Researcher: The target is ribosome-binding factor A, from bacteria.

Target sequence: MSKMRAERVGEQMKKELMDIINNKVKDPRIGFITITDVQVTNDLSLAKVYLTVLGNEKEVDDTFKALEKAKGFIKSELGSRMRLRIVPELQFEYDHSIEYGNKIEKMIQDLHKKD

Starting minibinder, the first incumbent: GPAEEAEVEAMLRRARRMIRRGDPEAVALMKEIWRRLKKMDNSELLDRASALHLLYLREQRRRAAAQ

Folding the sequences together gives this model.
């Protein structure tokens, strides 16, 4: 029960975070990011946000530094959109998975349905 | 508005072609698409740009594996 709720929250957070980070955070150091997964703990206290950044290593590093500085704003927007009384702590992670080639194919399929 | 959206759509199609043929200028075009999308409230175009980002990563992996 709580595991299924955490999964639903993670899926909704992925959608909201994609818009917040790409469209509402005004820091020019934040590059173009794609969120690949959001994993929320069962008690909803922590959300691990996996993402990739379009750019070189410096642009990736600058993006992560900017995300950490913007975390308060990001959590505020997220809480408002999801109507959460307590917003999970956000932990931003670069998605290094070599296996995420399979994940990439599925994500591309899902997005192409809209095209 | 509609003119800006049509321009971004054309840019998305062009970037897709560049990615498929391995054109290194694809990254610059994708960054310009991103800059324009920040001034829009269009989730559909943002989703399409995300798909291009993932396609770019797939093509890079394919080329690296072929070596």
């Amino acid at each position: 029960m709580s595991k299924m709720r955490a999964e639903r929250v993670g899926e909704q957070m992925k959608k909201e975070l994609m818009d917040i980070i790409n469209n509402k955070v005004k820091d020019p150091r934040i590059g173009f990011i794609t969120i690949t997964d959001v994993q929320v703990t069962n008690d909803l206290s922590l959300a691990k946000v996996y993402l990739t950044v379009l750019g070189n290593e410096k642009e990736v590093d600058d993006t992560f530094k900017a995300l950490e500085k913007a975390k308060g704003f990001i959590k505020s927007e997220l809480g408002s959109r999801m109507r959460l009384r307590i917003v999970p702590e956000l932990q931003f992670e670069y998605d290094h998975s070599i296996e995420y080639g399979n994940k990439i194919e599925k994500m591309i399929q899902d997005l192409h349905k809209k095209d | 508005g509609p003119a800006e959206e049509a321009e971004v759509e054309a840019m998305l199609r062009r970037a897709r072609r560049m990615i498929r043929r391995g054109d290194p200028e694809a990254v610059a075009l994708m960054k310009e698409i991103w800059r324009r999308l920040k001034k829009m409230d269009n989730s559909e175009l943002l989703d399409r740009a995300s798909a291009l980002h993932l396609l770019y990563l797939r093509e890079q992996r394919r080329r690296a594996a072929a070596q």

Modeller: No laboratory measurements enter this discussion; the structures and the effects on binding are all computational predictions.

Researcher: The first candidate carries one mutation in the binder's third helix, Glu44 to Gln. What happens?

Modeller: Predicted affinity stays about level, so the incumbent is kept. Glu44 only brushes the target's Lys114, and Gln44 has no lasting contact with the target. The mutation removes a negative charge near a positive one, but the original contact is so slight that there is probably little to lose.

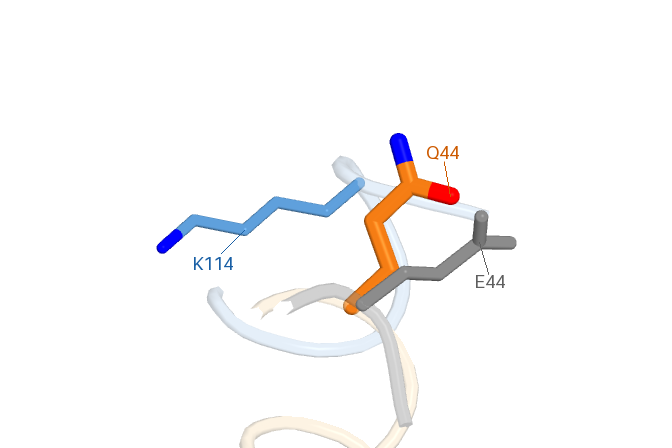
Glu44 to Gln beside the target's Lys114, with the old side chain in gray, the new one in orange and the target's residues in blue. The close-ups each come from a single predicted structure, whose polar contacts are dashed; the text counts only contacts that most of the models share.

Researcher: The next candidate has two mutations, Val27 to Trp in helix 2 and Leu46 to Tyr in helix 3. How does the pair fare?

Modeller: Predicted affinity falls, and the incumbent stays. In the incumbent, Val27 rests against the target's Leu54, while Leu46 covers the target's Met18 and Asn22. Neither new side chain is placed reliably by the model. Both are much bulkier, so crowding is a plausible reason, but the pair can't tell us which mutation does the harm.

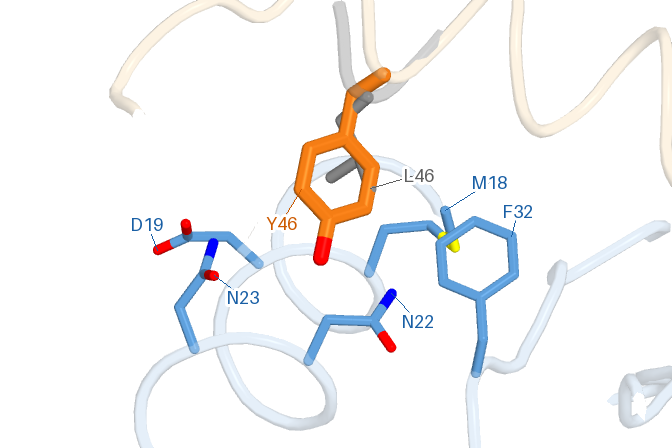
Leu46 to Tyr, shown with the target's Met18, Asp19, Asn22, Asn23 and Phe32.

Researcher: Another pair, both in helix 3: Leu46 to His and Ser50 to Met. What is the outcome?

Modeller: Predicted affinity falls again, and the incumbent is unchanged. Leu46 gives up its greasy contact with the target's Met18 and Asn22 for a more polar ring. Ser50, which lightly touches the target's Met18, Phe32, Thr34 and Leu111, becomes a much larger side chain. The model is unsure where either replacement sits, so the contacts don't explain the fall or divide the blame.

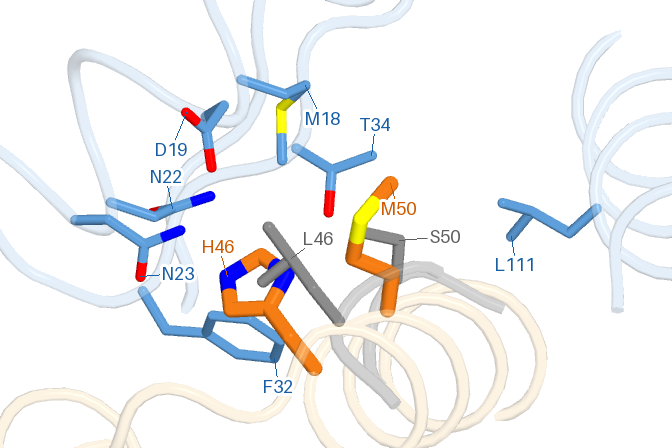
Leu46 to His and Ser50 to Met, near target residues including Met18, Asn22, Phe32, Thr34 and Leu111.

Researcher: Now a single mutation in the middle of helix 3, His53 to Phe. Does the ring alone suffice?

Modeller: It doesn't appear to: predicted affinity falls, and the incumbent holds its place. His53 lies against the target's Phe32, Thr34, Thr52, Val53 and Leu54, and also hydrogen-bonds to Thr34. Phe is aromatic too, but it can't make that hydrogen bond, which may be the main loss. The placement of Phe53 is itself uncertain.

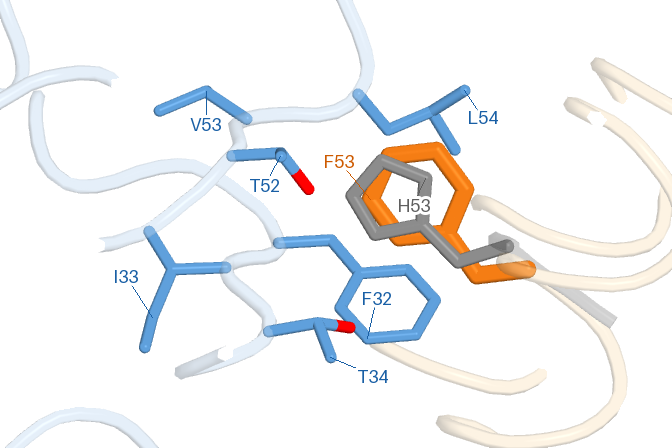
His53 to Phe, with the target's Phe32, Ile33, Thr34, Thr52, Val53 and Leu54.

Researcher: The following candidate combines Arg16 to Gln in helix 1 with Val27 to Pro in helix 2. What do the predictions say?

Modeller: Predicted affinity is essentially unchanged, and the incumbent remains. Arg16 makes only a glancing contact with the target's His112, and Gln16 makes none that lasts. Pro27 still grazes the target's Leu54, though less fully than Val27 did. Both sites seem to contribute little here, although opposing effects within the pair could cancel.

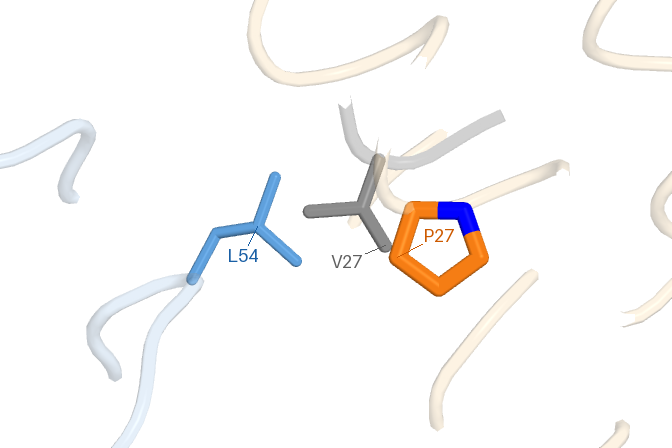
Val27 to Pro beside the target's Leu54.

Researcher: What about Arg16 to Leu, tested alone?

Modeller: Predicted affinity barely moves, and the incumbent stays. The light touch on the target's His112 is replaced by equally light ones on Leu111 and Asp115. Elsewhere, binder residues Arg20, Ser50 and Leu52 gain contacts, while Val27, Asp47 and His53 each lose one. These gains and losses may roughly offset each other, and position 16 itself seems to sit at the margin.

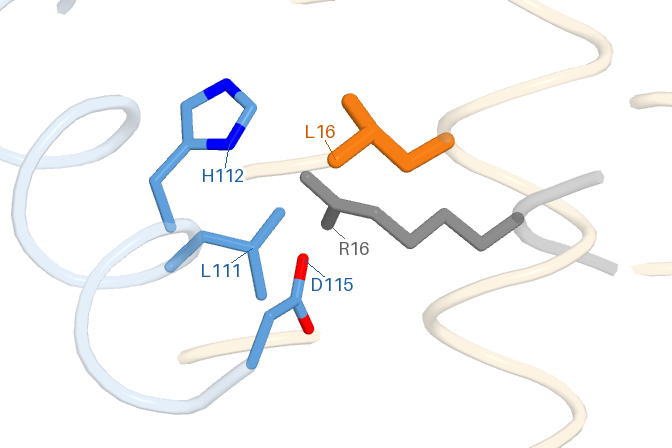
Arg16 to Leu, with the target's Leu111, His112 and Asp115.

Researcher: Back to helix 3, with Leu46 to Asp as the only mutation. How does a charge do there?

Modeller: Predicted affinity is about the same, and the incumbent is retained. Leu46 loses its packing on the target's Met18 and Asn22. Asp46 instead hydrogen-bonds to the target's Asn23, but lies close to the target's Asp19, which is also negative. A useful hydrogen bond and an unfavorable charge pairing could balance out.

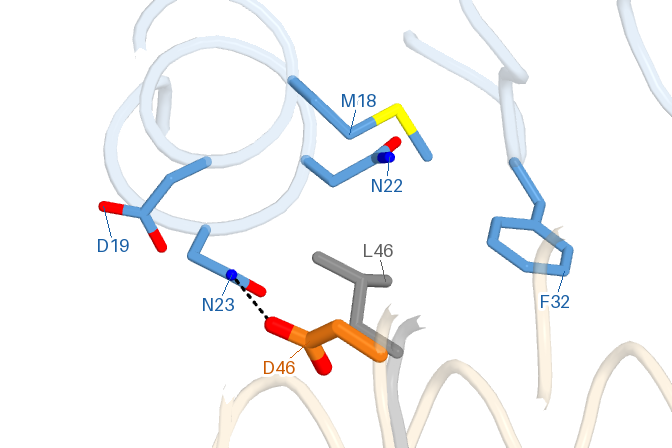
Leu46 to Asp, with the target's Met18, Asp19, Asn22, Asn23 and Phe32.

Researcher: The next candidate changes two neighbors in helix 3, His53 to Gln and Leu54 to Gln. What follows?

Modeller: Predicted affinity drops sharply, and the incumbent stays. His53 spans the target's Phe32, Thr34 and the Thr52 to Leu54 stretch, while Leu54 packs against the target's Thr34, Met107 and Ile108. The mutations remove an aromatic ring and a greasy side chain from a largely nonpolar surface, a likely reason for the loss. Neither Gln is confidently positioned, and the pair doesn't separate their shares.

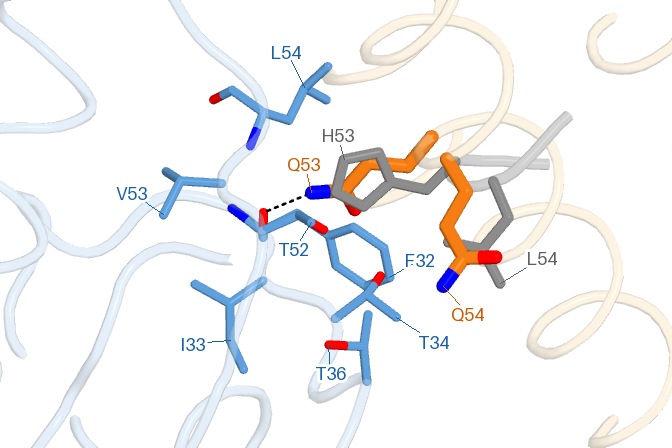
His53 to Gln and Leu54 to Gln, with target residues including Phe32, Thr34, Thr52, Val53 and Leu54.

Researcher: Two more helix 3 mutations come together: Ser50 to Asn and Ala51 to Asp. Where does that leave us?

Modeller: Predicted affinity falls, so the incumbent goes forward untouched. Ser50 has faint contacts with the target's Met18, Phe32, Thr34 and Leu111, and Ala51 packs on Leu111. Placing a charged Asp near greasy Leu111 is a reasonable suspect, but both new side chains are poorly resolved in the model and neither mutation is isolated.

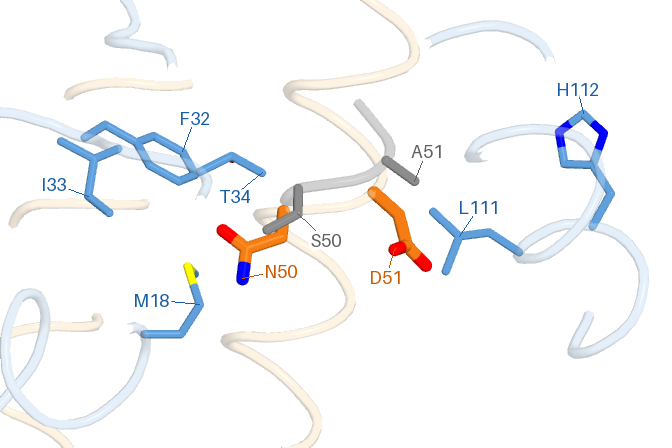
Ser50 to Asn and Ala51 to Asp, with target residues including Met18, Phe32, Thr34 and Leu111.

Researcher: Still in helix 3, what does Ala49 to Met do?

Modeller: Predicted affinity rises strongly, and this candidate becomes the incumbent. Ala49 already lies against the target's Phe32, and Met49 keeps that partner with a longer, still nonpolar side chain. Binder Leu46 now reaches Phe32 as well, and binder Arg58 reaches the target's Ile108. Binder Val27 and Tyr56 lose their contacts with the target's Leu54. Greater nonpolar coverage of Phe32 probably outweighs that.

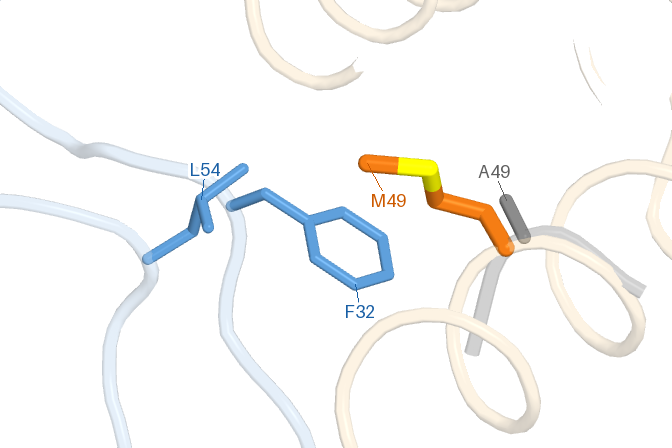
Ala49 to Met, with the target's Phe32 and Leu54.

Researcher: With Met49 in place, consider Arg20 to Val in helix 1.

Modeller: Predicted affinity is nearly flat, and the Met49 design remains the incumbent. Arg20 just reaches the target's His112; Val20 has no stable contact with the target. Binder Arg61 picks up a hydrogen bond to the backbone of the target's Glu99. The lost contact was weak to begin with, which fits the small effect.

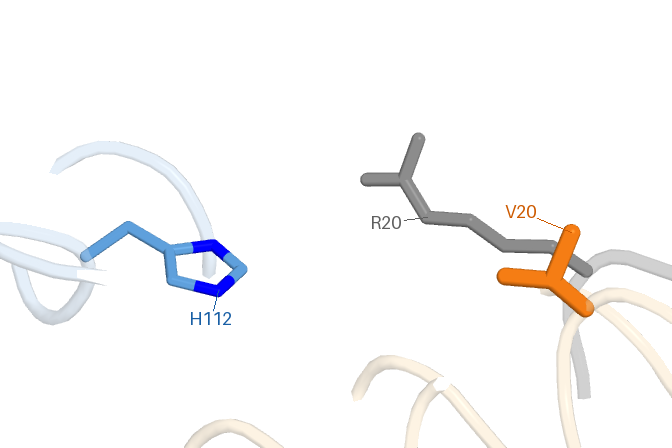
Arg20 to Val, near the target's His112.

Researcher: Position 49 again, this time Met49 to Lys. Can a long charged side chain stand in?

Modeller: Not according to the model: predicted affinity falls steeply, and Met49 stays in the incumbent. Lys49 still touches the target's Phe32 and adds hydrogen bonds to the target's Asn22 and the backbone of Ile33. Yet binder Leu46 loses the target's Met18 and Phe32, and binder Ala51 loses Leu111. The likely problem is a positive charge where a nonpolar side chain sat, a cost the new hydrogen bonds don't repay.

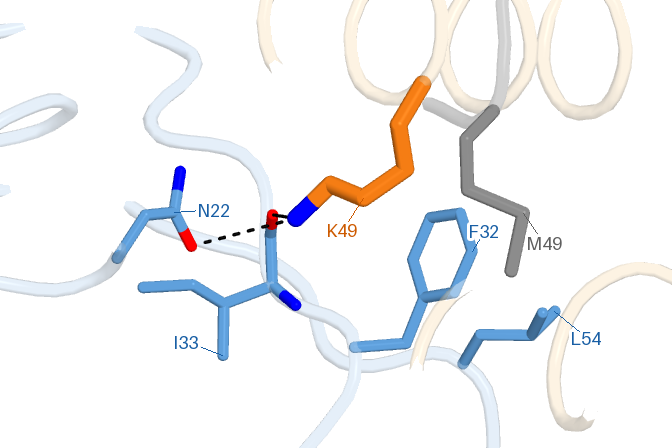
Met49 to Lys, with the target's Asn22, Phe32, Ile33 and Leu54.

Researcher: In helix 2, how does Trp34 to Ala compare with the incumbent?

Modeller: Predicted affinity rises, and Ala34 is carried forward with Met49. Trp34 covers the target's Asn22, Gly31 and Phe32, whereas Ala34 keeps only Phe32. Meanwhile, binder Lys38 gains a hydrogen bond to the backbone of the target's Asn22, and binder Arg61 packs on Tyr100. Perhaps the smaller side chain relieves crowding, but the contacts alone don't prove it.

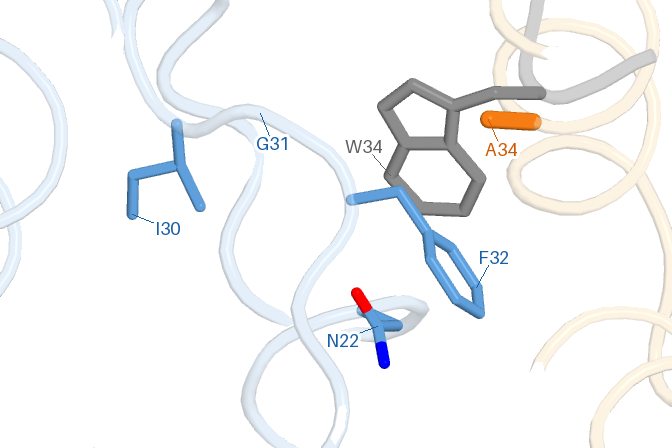
Trp34 to Ala, with the target's Asn22, Ile30, Gly31 and Phe32.

Researcher: The next candidate pairs Ser50 to Ala with Leu57 to Val, both in helix 3. What is its effect?

Modeller: Predicted affinity rises, and both mutations enter the incumbent. Ser50 had only loose contacts; Ala50 settles against the target's Thr34. Leu57 packs on the target's Thr52, while the shorter Val57 merely skims Thr52, Ile98 and Ile104. Swapping a polar side chain for a small nonpolar one may help at position 50, but the gain belongs to the pair, since neither mutation is tested alone.

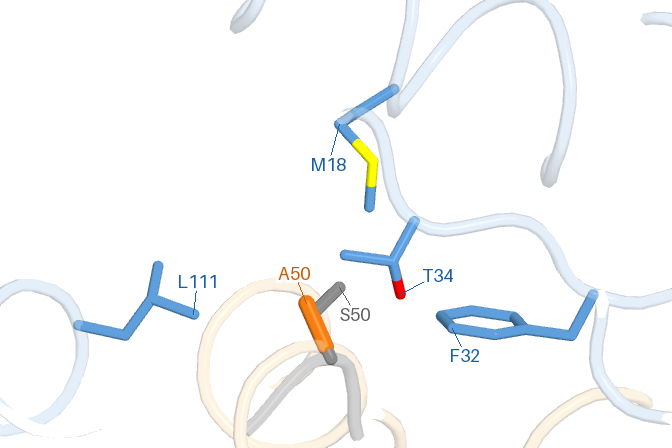
Ser50 to Ala, with the target's Met18, Phe32, Thr34 and Leu111.

Researcher: Next is a charge reversal in helix 2, Lys31 to Glu.

Modeller: Predicted affinity falls, and the incumbent keeps Lys31. That lysine forms a salt bridge with the target's Glu59. Glu31 puts a second negative charge beside it, so attraction is likely replaced by repulsion.

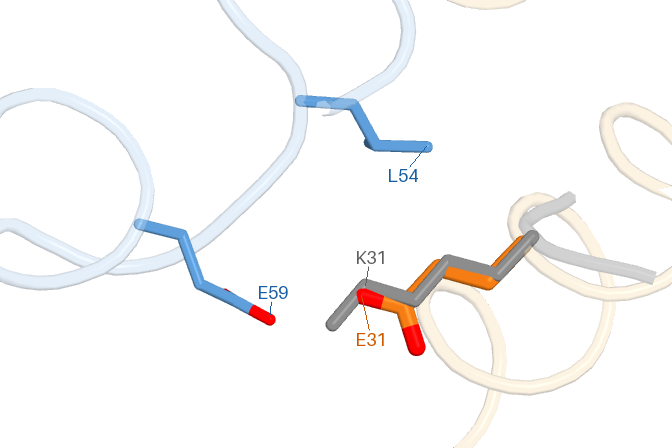
Lys31 to Glu, with the target's Leu54 and Glu59.

Researcher: Then Asp47 to Gly, in helix 3. Is that side chain needed?

Modeller: Apparently not much: predicted affinity is about the same, and the incumbent carries on with Asp47. Asp47 packs on the target's Leu111, and Gly47, having no side chain to offer, makes no lasting contact. An acidic residue against a greasy one is probably a modest contribution, which would explain why its removal costs so little.

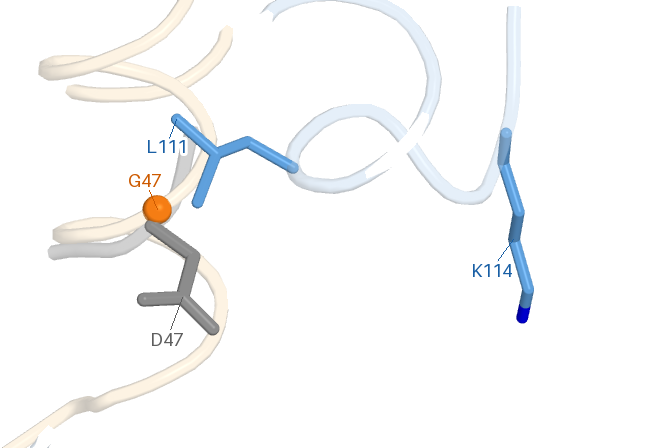
Asp47 to Gly, with the target's Leu111 and Lys114.

Researcher: And His53 to Gln by itself, on the current incumbent?

Modeller: Predicted affinity falls heavily, and His53 is retained. His53 packs on the target's Phe32, Thr34, Thr52, Val53 and Leu54, with hydrogen bonds to Thr34 and the backbone of Leu54. Gln53 keeps contact with Phe32 and Leu54 and hydrogen-bonds to Thr34 and Thr52, but loses the rest. Polarity without the aromatic ring seems insufficient, just as the ring without the polarity did in the Phe candidate.

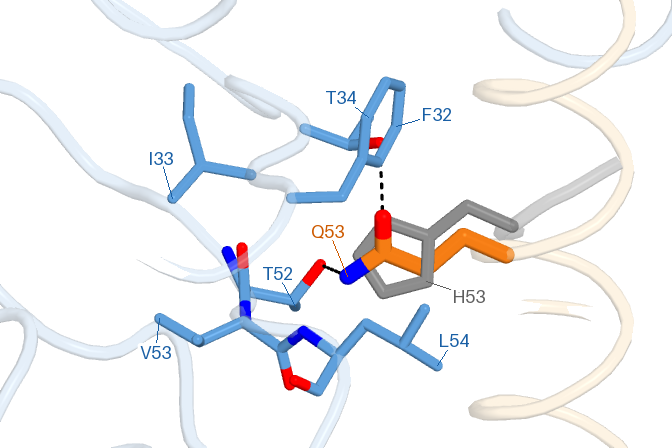
His53 to Gln, with the target's Phe32, Ile33, Thr34, Thr52, Val53 and Leu54.

Researcher: Which design stands as the overall best?

Modeller: It is the incumbent with Ala34, Met49, Ala50 and Val57. Its predicted affinity is far above that of the starting design, and its modelled interface is confident.

Final sequence: GPAEEAEVEAMLRRARRMIRRGDPEAVALMKEIARRLKKMDNSELLDRMAALHLLYVREQRRRAAAQ

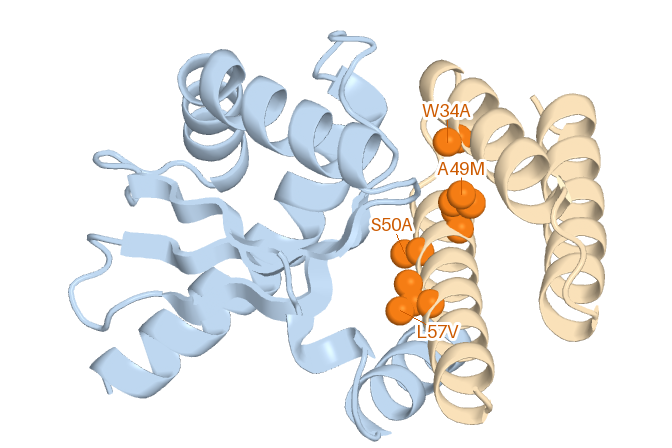
The whole final complex, with the target in pale blue, the binder in pale orange and the side chains that differ from the start as orange spheres.

Researcher: What, then, does this target want from a binder?

Modeller: The predictions favor a mostly nonpolar helix 3 laid against the target's Phe32, Thr34 and Leu54, and against its helical residues Met107, Ile108 and Leu111. Position 49 wants a long, uncharged, nonpolar side chain: Met does far better than Ala, and Lys does far worse than Met. Position 53 wants His, which is both aromatic and polar; Phe and Gln each fall short. Leu54 makes broad nonpolar contacts and looks worth keeping, though it is only tested alongside a change at 53.

Researcher: And around that core?

Modeller: In helix 2, the predictions favor a small residue at 34 over Trp, and a positive charge at 31 to meet the target's Glu59. Ala50 looks suitable, but its evidence comes from a pair, as does the warning against Asp at 51. Position 46 is less clear: Asp alone is tolerated in the starting design, while Tyr and His appear only in pairs that do worse. Leu46 contacts Phe32 in the final model, and Asp hasn't been retried there.

Researcher: Where is there freedom, and what should be avoided?

Modeller: Positions 16, 20, 44 and 47 tolerate the changes tried, so they are reasonable places to adjust other properties. What the predictions disfavor is a charge against Phe32, a negative charge facing Glu59, and any replacement for His53 that keeps only half of its character. Extra hydrogen bonds don't guarantee a gain either: Lys49 adds two and still does far worse.